# Tuning a nanobody against the Geobacillus protein GTNG_1419

The target was GTNG_1419, a small UPF0346 family protein from Geobacillus.

Target sequence: MEKSFYRYLLRFRHGYEEDPVVRFANGAYDDHGFPKGSADYEELSGYLELNGDYLESMVIFDELWEQFLHET

The binder was a 125-residue nanobody (VHH), numbered sequentially rather than by an antibody scheme.

Starting sequence: QVQLVESGGGVVQTGDSLMLSCTVSGHTFPIEASGWFRQTPRKQREFVAAIRAIADTTIYGNSVKGRFTVSRDNAKNMVYLRMNSLKPEDTAVYFCAVQAELGPQIMGPEDYDYWGQGTQVTVSS

This is the structural model for those sequences.
Amino acid sequence: MEKSFYRYLLRFRHGYEEDPVVRFANGAYDDHGFPKGSADYEELSGYLELNGDYLESMVIFDELWEQFLHET
Amino acid sequence: QVQLVESGGGVVQTGDSLMLSCTVSGHTFPIEASGWFRQTPRKQREFVAAIRAIADTTIYGNSVKGRFTVSRDNAKNMVYLRMNSLKPEDTAVYFCAVQAELGPQIMGPEDYDYWGQGTQVTVSS
């Protein structure tokens, strides 16, 4: 099965609004430019550094990315 | 066996500070979140604070925000709650808890898999 980081991230939308992980998920959902089909770390990382004002820190993305990779 | 043991509780005066510790042992899983809850007689457990393994992100209950700080030392398997500016309303049994599998929710008691026995904090007026 193909998996996308975007679909993995959306699991977190329904948590507590002030939780930085939840804010990342809801920010990405509302971001029409988010690369929804990407499975490329460098593409996602580069996008978020330039356009991810809803992401409190890149460490959050990096650690969620690692969790996504181990989900099979 | 997974064991969580709280320590650091006691009787203090209004305005004092206190630090609670929680030692986690016997687990075979990475801890995804650690939380602090408190309970008084005849009330449900109230969320106090939590820290996620993801970037050490923290969340606080509205009644303690600005006064309490949650932290952890992963190398020592310790979770801490520093409580400043204590009030009589903070009197409760304080519990630590850990989440074994990453989930979106960390503020409810049902979001945690293992619990400590609790430590009493009493704040005199």

The site on the target combined a loop (H14, G15, Y16, E18, D19), its flanking helical residues (including F12, P20 and V21) and a helical face running from V59 to E71. The nanobody met it mainly through CDR2 and CDR3. All structures and binding changes here came from computational modelling of the interface, and none was measured. Each candidate was compared with the baseline, the best design up to that point.

## 1. A55P

A55P was predicted to reduce affinity sharply. In CDR2, A55 had rested against the target's V59 and I60 and made a backbone hydrogen bond to E63. The proline candidate could not be docked with confidence. Proline has no amide hydrogen to donate and restricts the backbone, either of which could have disrupted this contact.

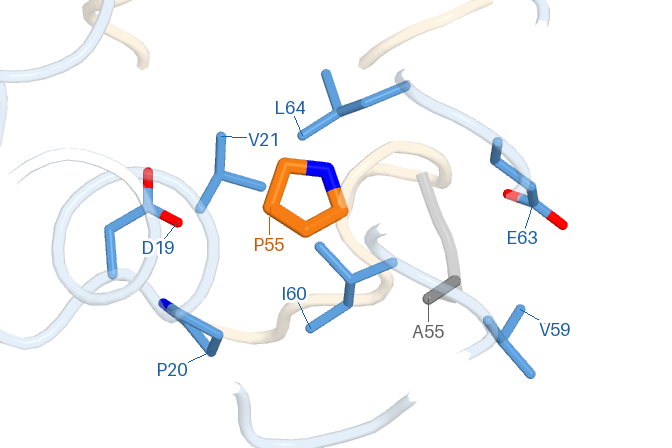
A55P laid onto the earlier design's pose near V59, I60 and E63, with the old side chain gray, the new one orange and target residues blue. Throughout, dashed lines are the polar contacts of just the one model drawn; the text goes by what most predictions agree on, which may be fewer bonds.

## 2. E32Q

With E32Q, modelled binding came out stronger, and this candidate became the baseline. E32 in CDR1 had hydrogen-bonded to the target's Q67, whereas glutamine only grazed it. The contacts did not explain the gain, but shedding a negative charge near an acidic helix may have helped.

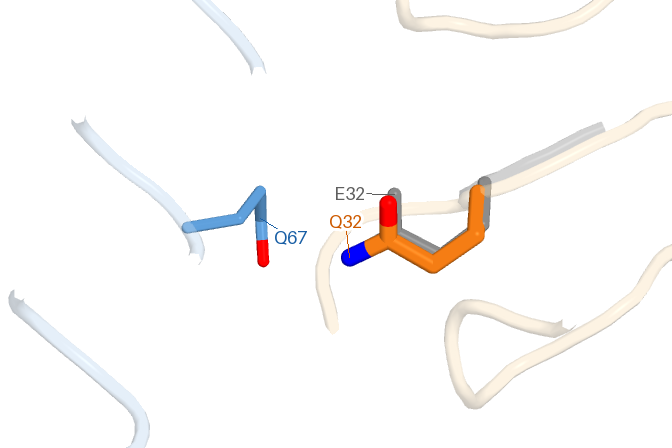
E32Q beside the target's Q67.

## 3. R52K

After R52K, binding was expected to be far poorer. R52 in CDR2 had formed a salt bridge with the target's D19 and leaned on V21, but lysine yielded no reliable binding arrangement. Since the charge was preserved, arginine's reach and broad guanidinium group probably mattered.

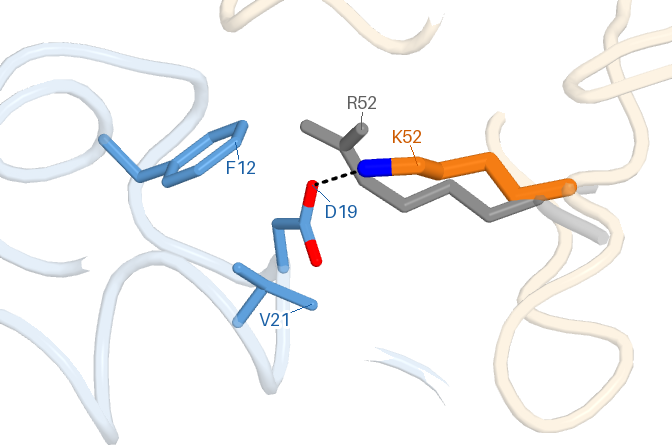
R52K near the target's F12, D19 and V21.

## 4. I54V

I54V lowered the predicted affinity. I54 in CDR2 had nestled among the target's V21, I60, E63 and L64. Valine, one carbon smaller, lost touch with E63 and presumably filled this largely hydrophobic patch less completely.

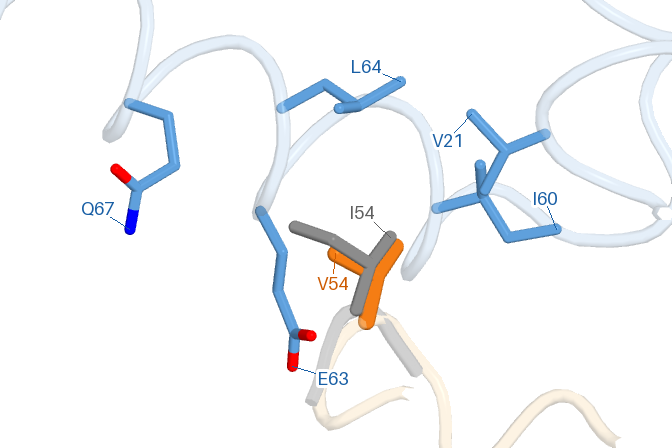
I54V among the target's V21, I60, E63 and L64.

## 5. T57Q

With T57Q, computed binding came out much weaker. T57 in CDR2 had lain against the target's P20 and I60, and the glutamine candidate found no convincing placement. A long side chain ending in a polar amide was probably a poor match for these nonpolar neighbours.

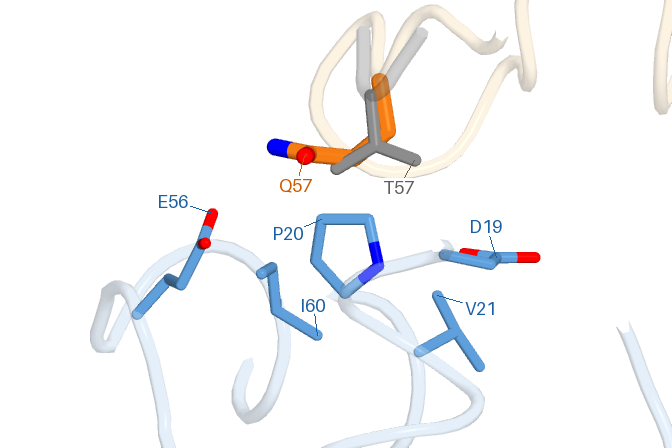
T57Q near the target's P20 and I60.

## 6. M107R

Once M107R was made, binding was predicted to be better, so it joined Q32 in the baseline. Both side chains at this CDR3 position lay against the target's Y16. Arginine may have added a cation–π attraction to the ring, or suited the acidic loop, though no new contact appeared.

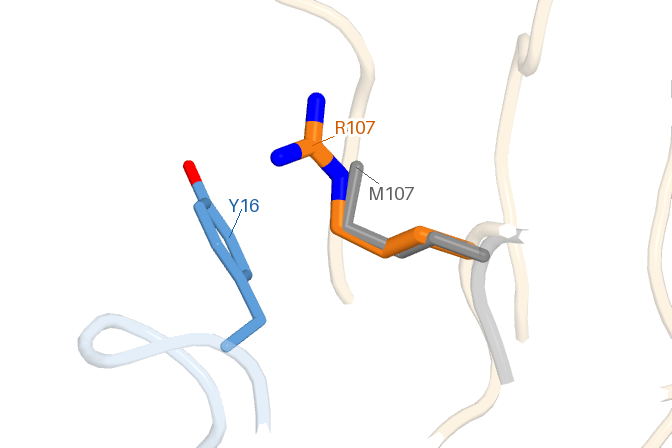
M107R beside the target's Y16.

## 7. P104E

P104E decreased the expected affinity. P104 in CDR3 had sat against the target's F12. Glutamate kept that contact and also reached R11, but without forming a salt bridge. Placing a carboxylate beside an aromatic ring may have cost more than the extra contact returned.

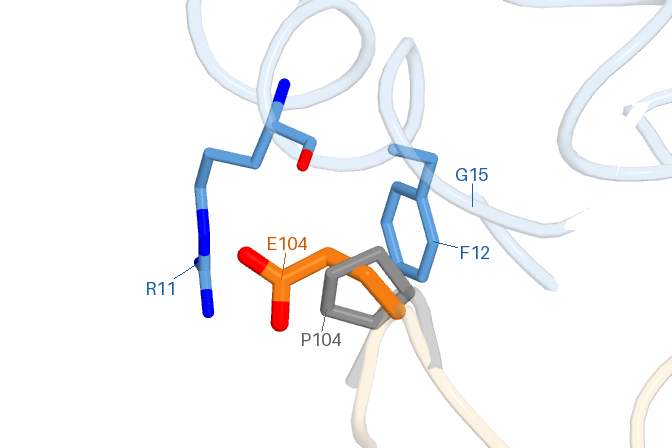
P104E near the target's R11, F12 and G15.

## 8. Q32K

With Q32K, predicted binding came out about equal to the baseline, and Q32 stayed. Lysine restored a hydrogen bond to the target's Q67, which glutamine had scarcely reached. That bond evidently counted for little, and the useful feature here seemed to be the absence of negative charge.

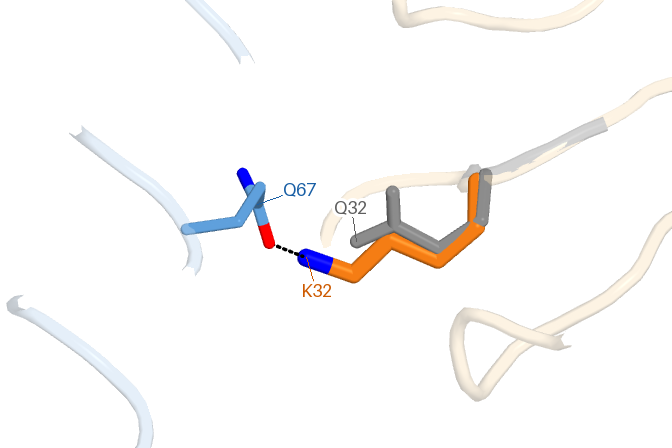
Q32K beside the target's Q67.

## 9. R107Y

After R107Y, modelled binding was poorer. Arginine had touched only the target's Y16. Tyrosine contacted G15, Y16 and D19 and hydrogen-bonded to D19 and the Y16 backbone, while the binder's F47 also met Y16. These additions apparently could not replace arginine's charge or flexibility: a busier interface need not be a better one.

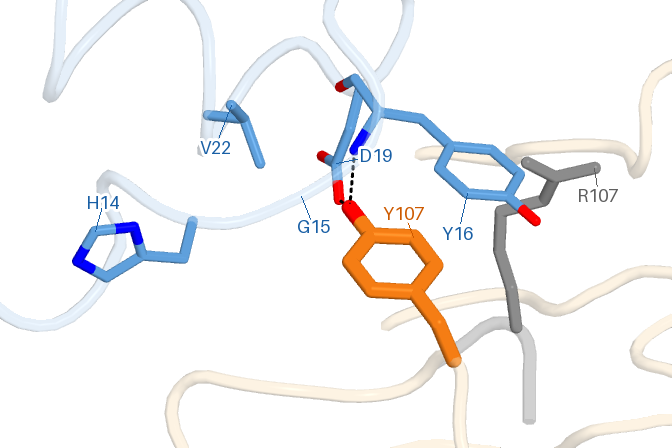
R107Y near the target's G15, Y16 and D19.

## 10. P104I

P104I left the predicted affinity essentially unchanged, and proline was retained. Isoleucine kept the contact with the target's F12 and added R11, while the binder's R52 slipped off V21. A nonpolar side chain against F12 seemed sufficient, even without proline's ring.

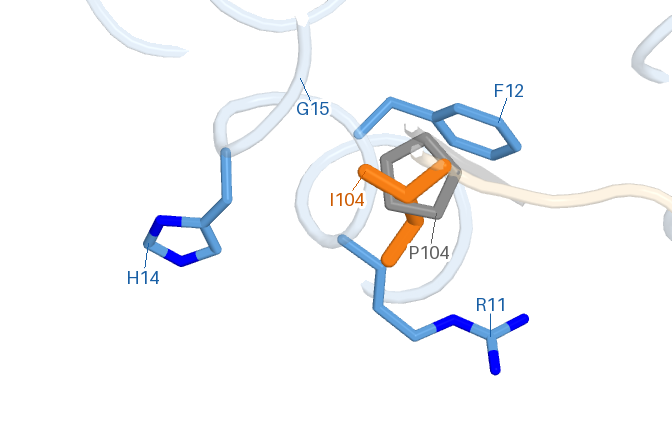
P104I near the target's R11 and F12.

## 11. A55L

With A55L, computed binding came out far weaker. Leucine touched the target's E56 and I60, giving up V59 and the backbone hydrogen bond to E63. Elsewhere, the binder's R52, I54 and T57 lost contact with V21, L64 and I60, respectively. Its L102 gained L64, but its E101 came close to the target's like-charged E71. The larger side chain appeared to push CDR2 out of position.

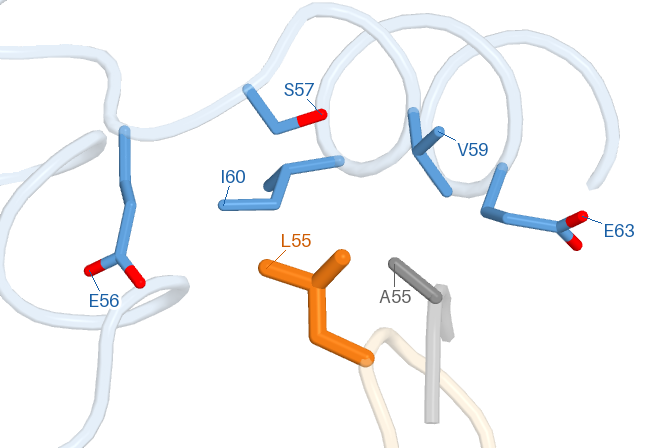
A55L near the target's E56, V59, I60 and E63.

## 12. R107F

Once R107F was made, binding was expected to be much poorer. Phenylalanine touched the target's Y16 just as arginine had, so the contacts alone gave no explanation. Both aromatic substitutions had now fallen short, consistent with a preference for positive charge. Tyrosine's hydrogen bonds may have softened its loss.

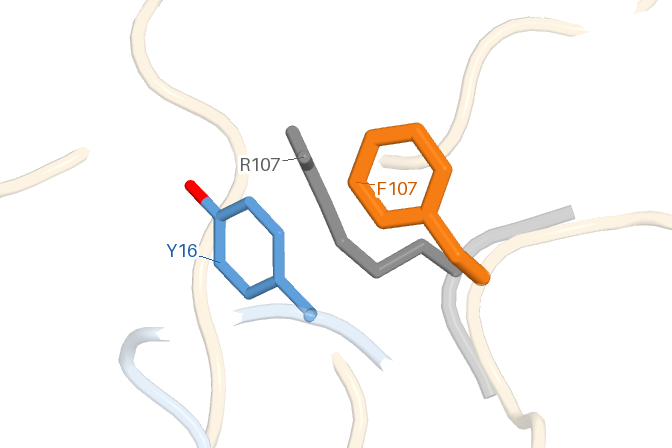
R107F beside the target's Y16.

## 13. P104G

P104G cut the predicted affinity steeply. Where proline had pressed against the target's F12, glycine only brushed F12, G15, D19 and V22. Because isoleucine had been tolerated, the missing side chain was a likely cause, perhaps compounded by a more flexible loop.

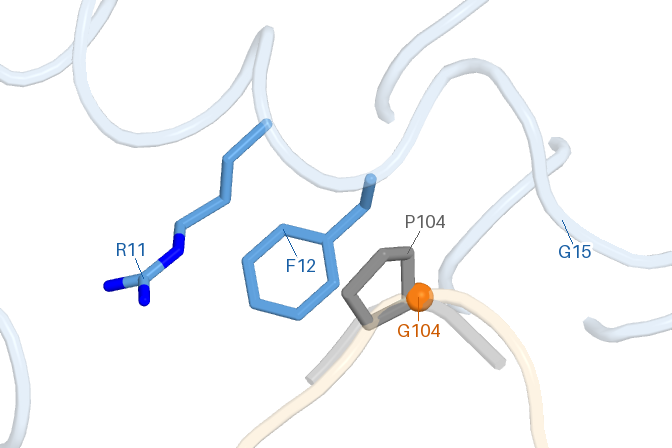
P104G near the target's R11, F12 and G15.

## 14. I54L

With I54L, modelled binding came out far weaker. Leucine kept the target's V21, E63 and L64 but lost I60, and the binder's R52 left V21. Leucine matches isoleucine in size but branches farther from the backbone. Together with the milder loss for valine, this suggested that both β-branching and length mattered.

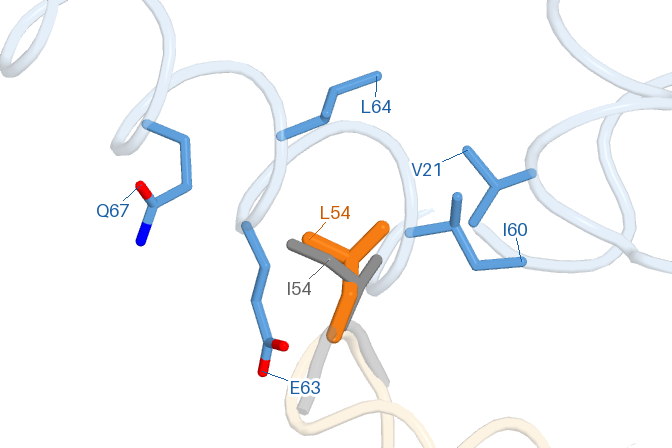
I54L among the target's V21, I60, E63 and L64.

## 15. A55P

When A55P was made again, now alongside Q32 and R107, predicted binding was once more far poorer. No dependable complex emerged to replace alanine's contacts with the target's V59, I60 and E63. The intervening substitutions had not made proline tolerable.

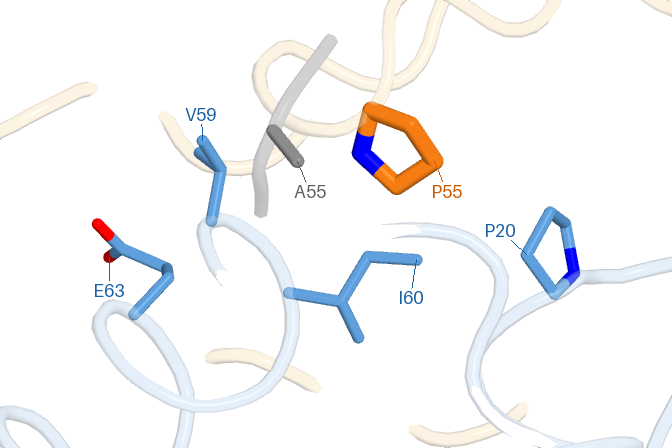
A55P near the target's V59, I60 and E63.

## 16. T57I

T57I raised the predicted affinity and entered the baseline. Isoleucine kept threonine's contacts with the target's P20 and I60, although the binder's R52 and I54 both lost V21. It preserved the β-branch while replacing a hydroxyl with hydrocarbon, which probably suited this nonpolar spot better than either threonine or glutamine.

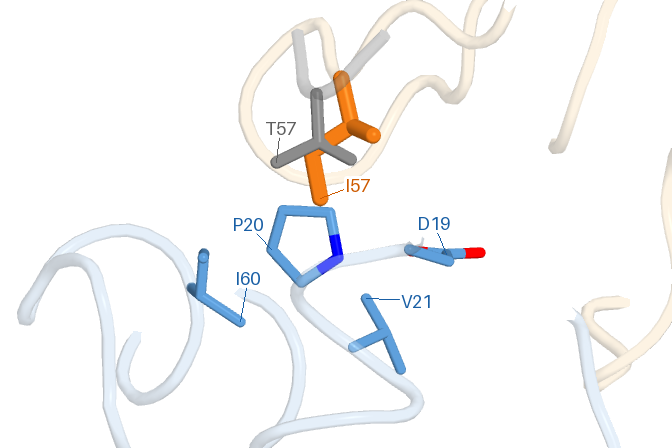
T57I near the target's P20, V21 and I60.

## What this target wants from a binder

The best design carried E32Q, T57I and M107R. It had a confidently modelled interface and was predicted to bind far better than the starting nanobody.

Final sequence: QVQLVESGGGVVQTGDSLMLSCTVSGHTFPIQASGWFRQTPRKQREFVAAIRAIADITIYGNSVKGRFTVSRDNAKNMVYLRMNSLKPEDTAVYFCAVQAELGPQIRGPEDYDYWGQGTQVTVSS

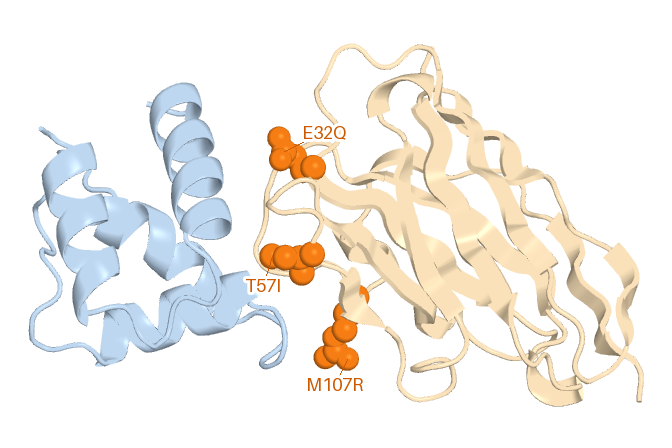
The final complex, with the target pale blue, the binder pale orange and the side chains that differ from the start as orange spheres.

In CDR2, the predictions favored a close nonpolar fit around the target's I60: isoleucine at binder positions 54 and 57, and a small alanine at 55 whose backbone bonded to E63. They also favored arginine at 52 to pair with the target's D19. In CDR3, they favored proline or isoleucine at 104 against F12, and arginine at 107 against Y16. Position 32 in CDR1 did better with glutamine or lysine than with glutamate.

Other contacts persisted but were never tested by substitution. The binder's I59 lay against Y16 and D19, its framework K65 formed a salt bridge with E18, its L102 touched F12 and Q67, and its Q105 hydrogen-bonded to the H14 backbone.

The predictions argued against proline or bulk at binder position 55, glutamine at 57, glycine or glutamate at 104, and phenylalanine or tyrosine at 107. They also disfavored seemingly conservative swaps at 52 and 54, where keeping the charge or the hydrophobicity was not enough and side-chain shape appeared to matter too.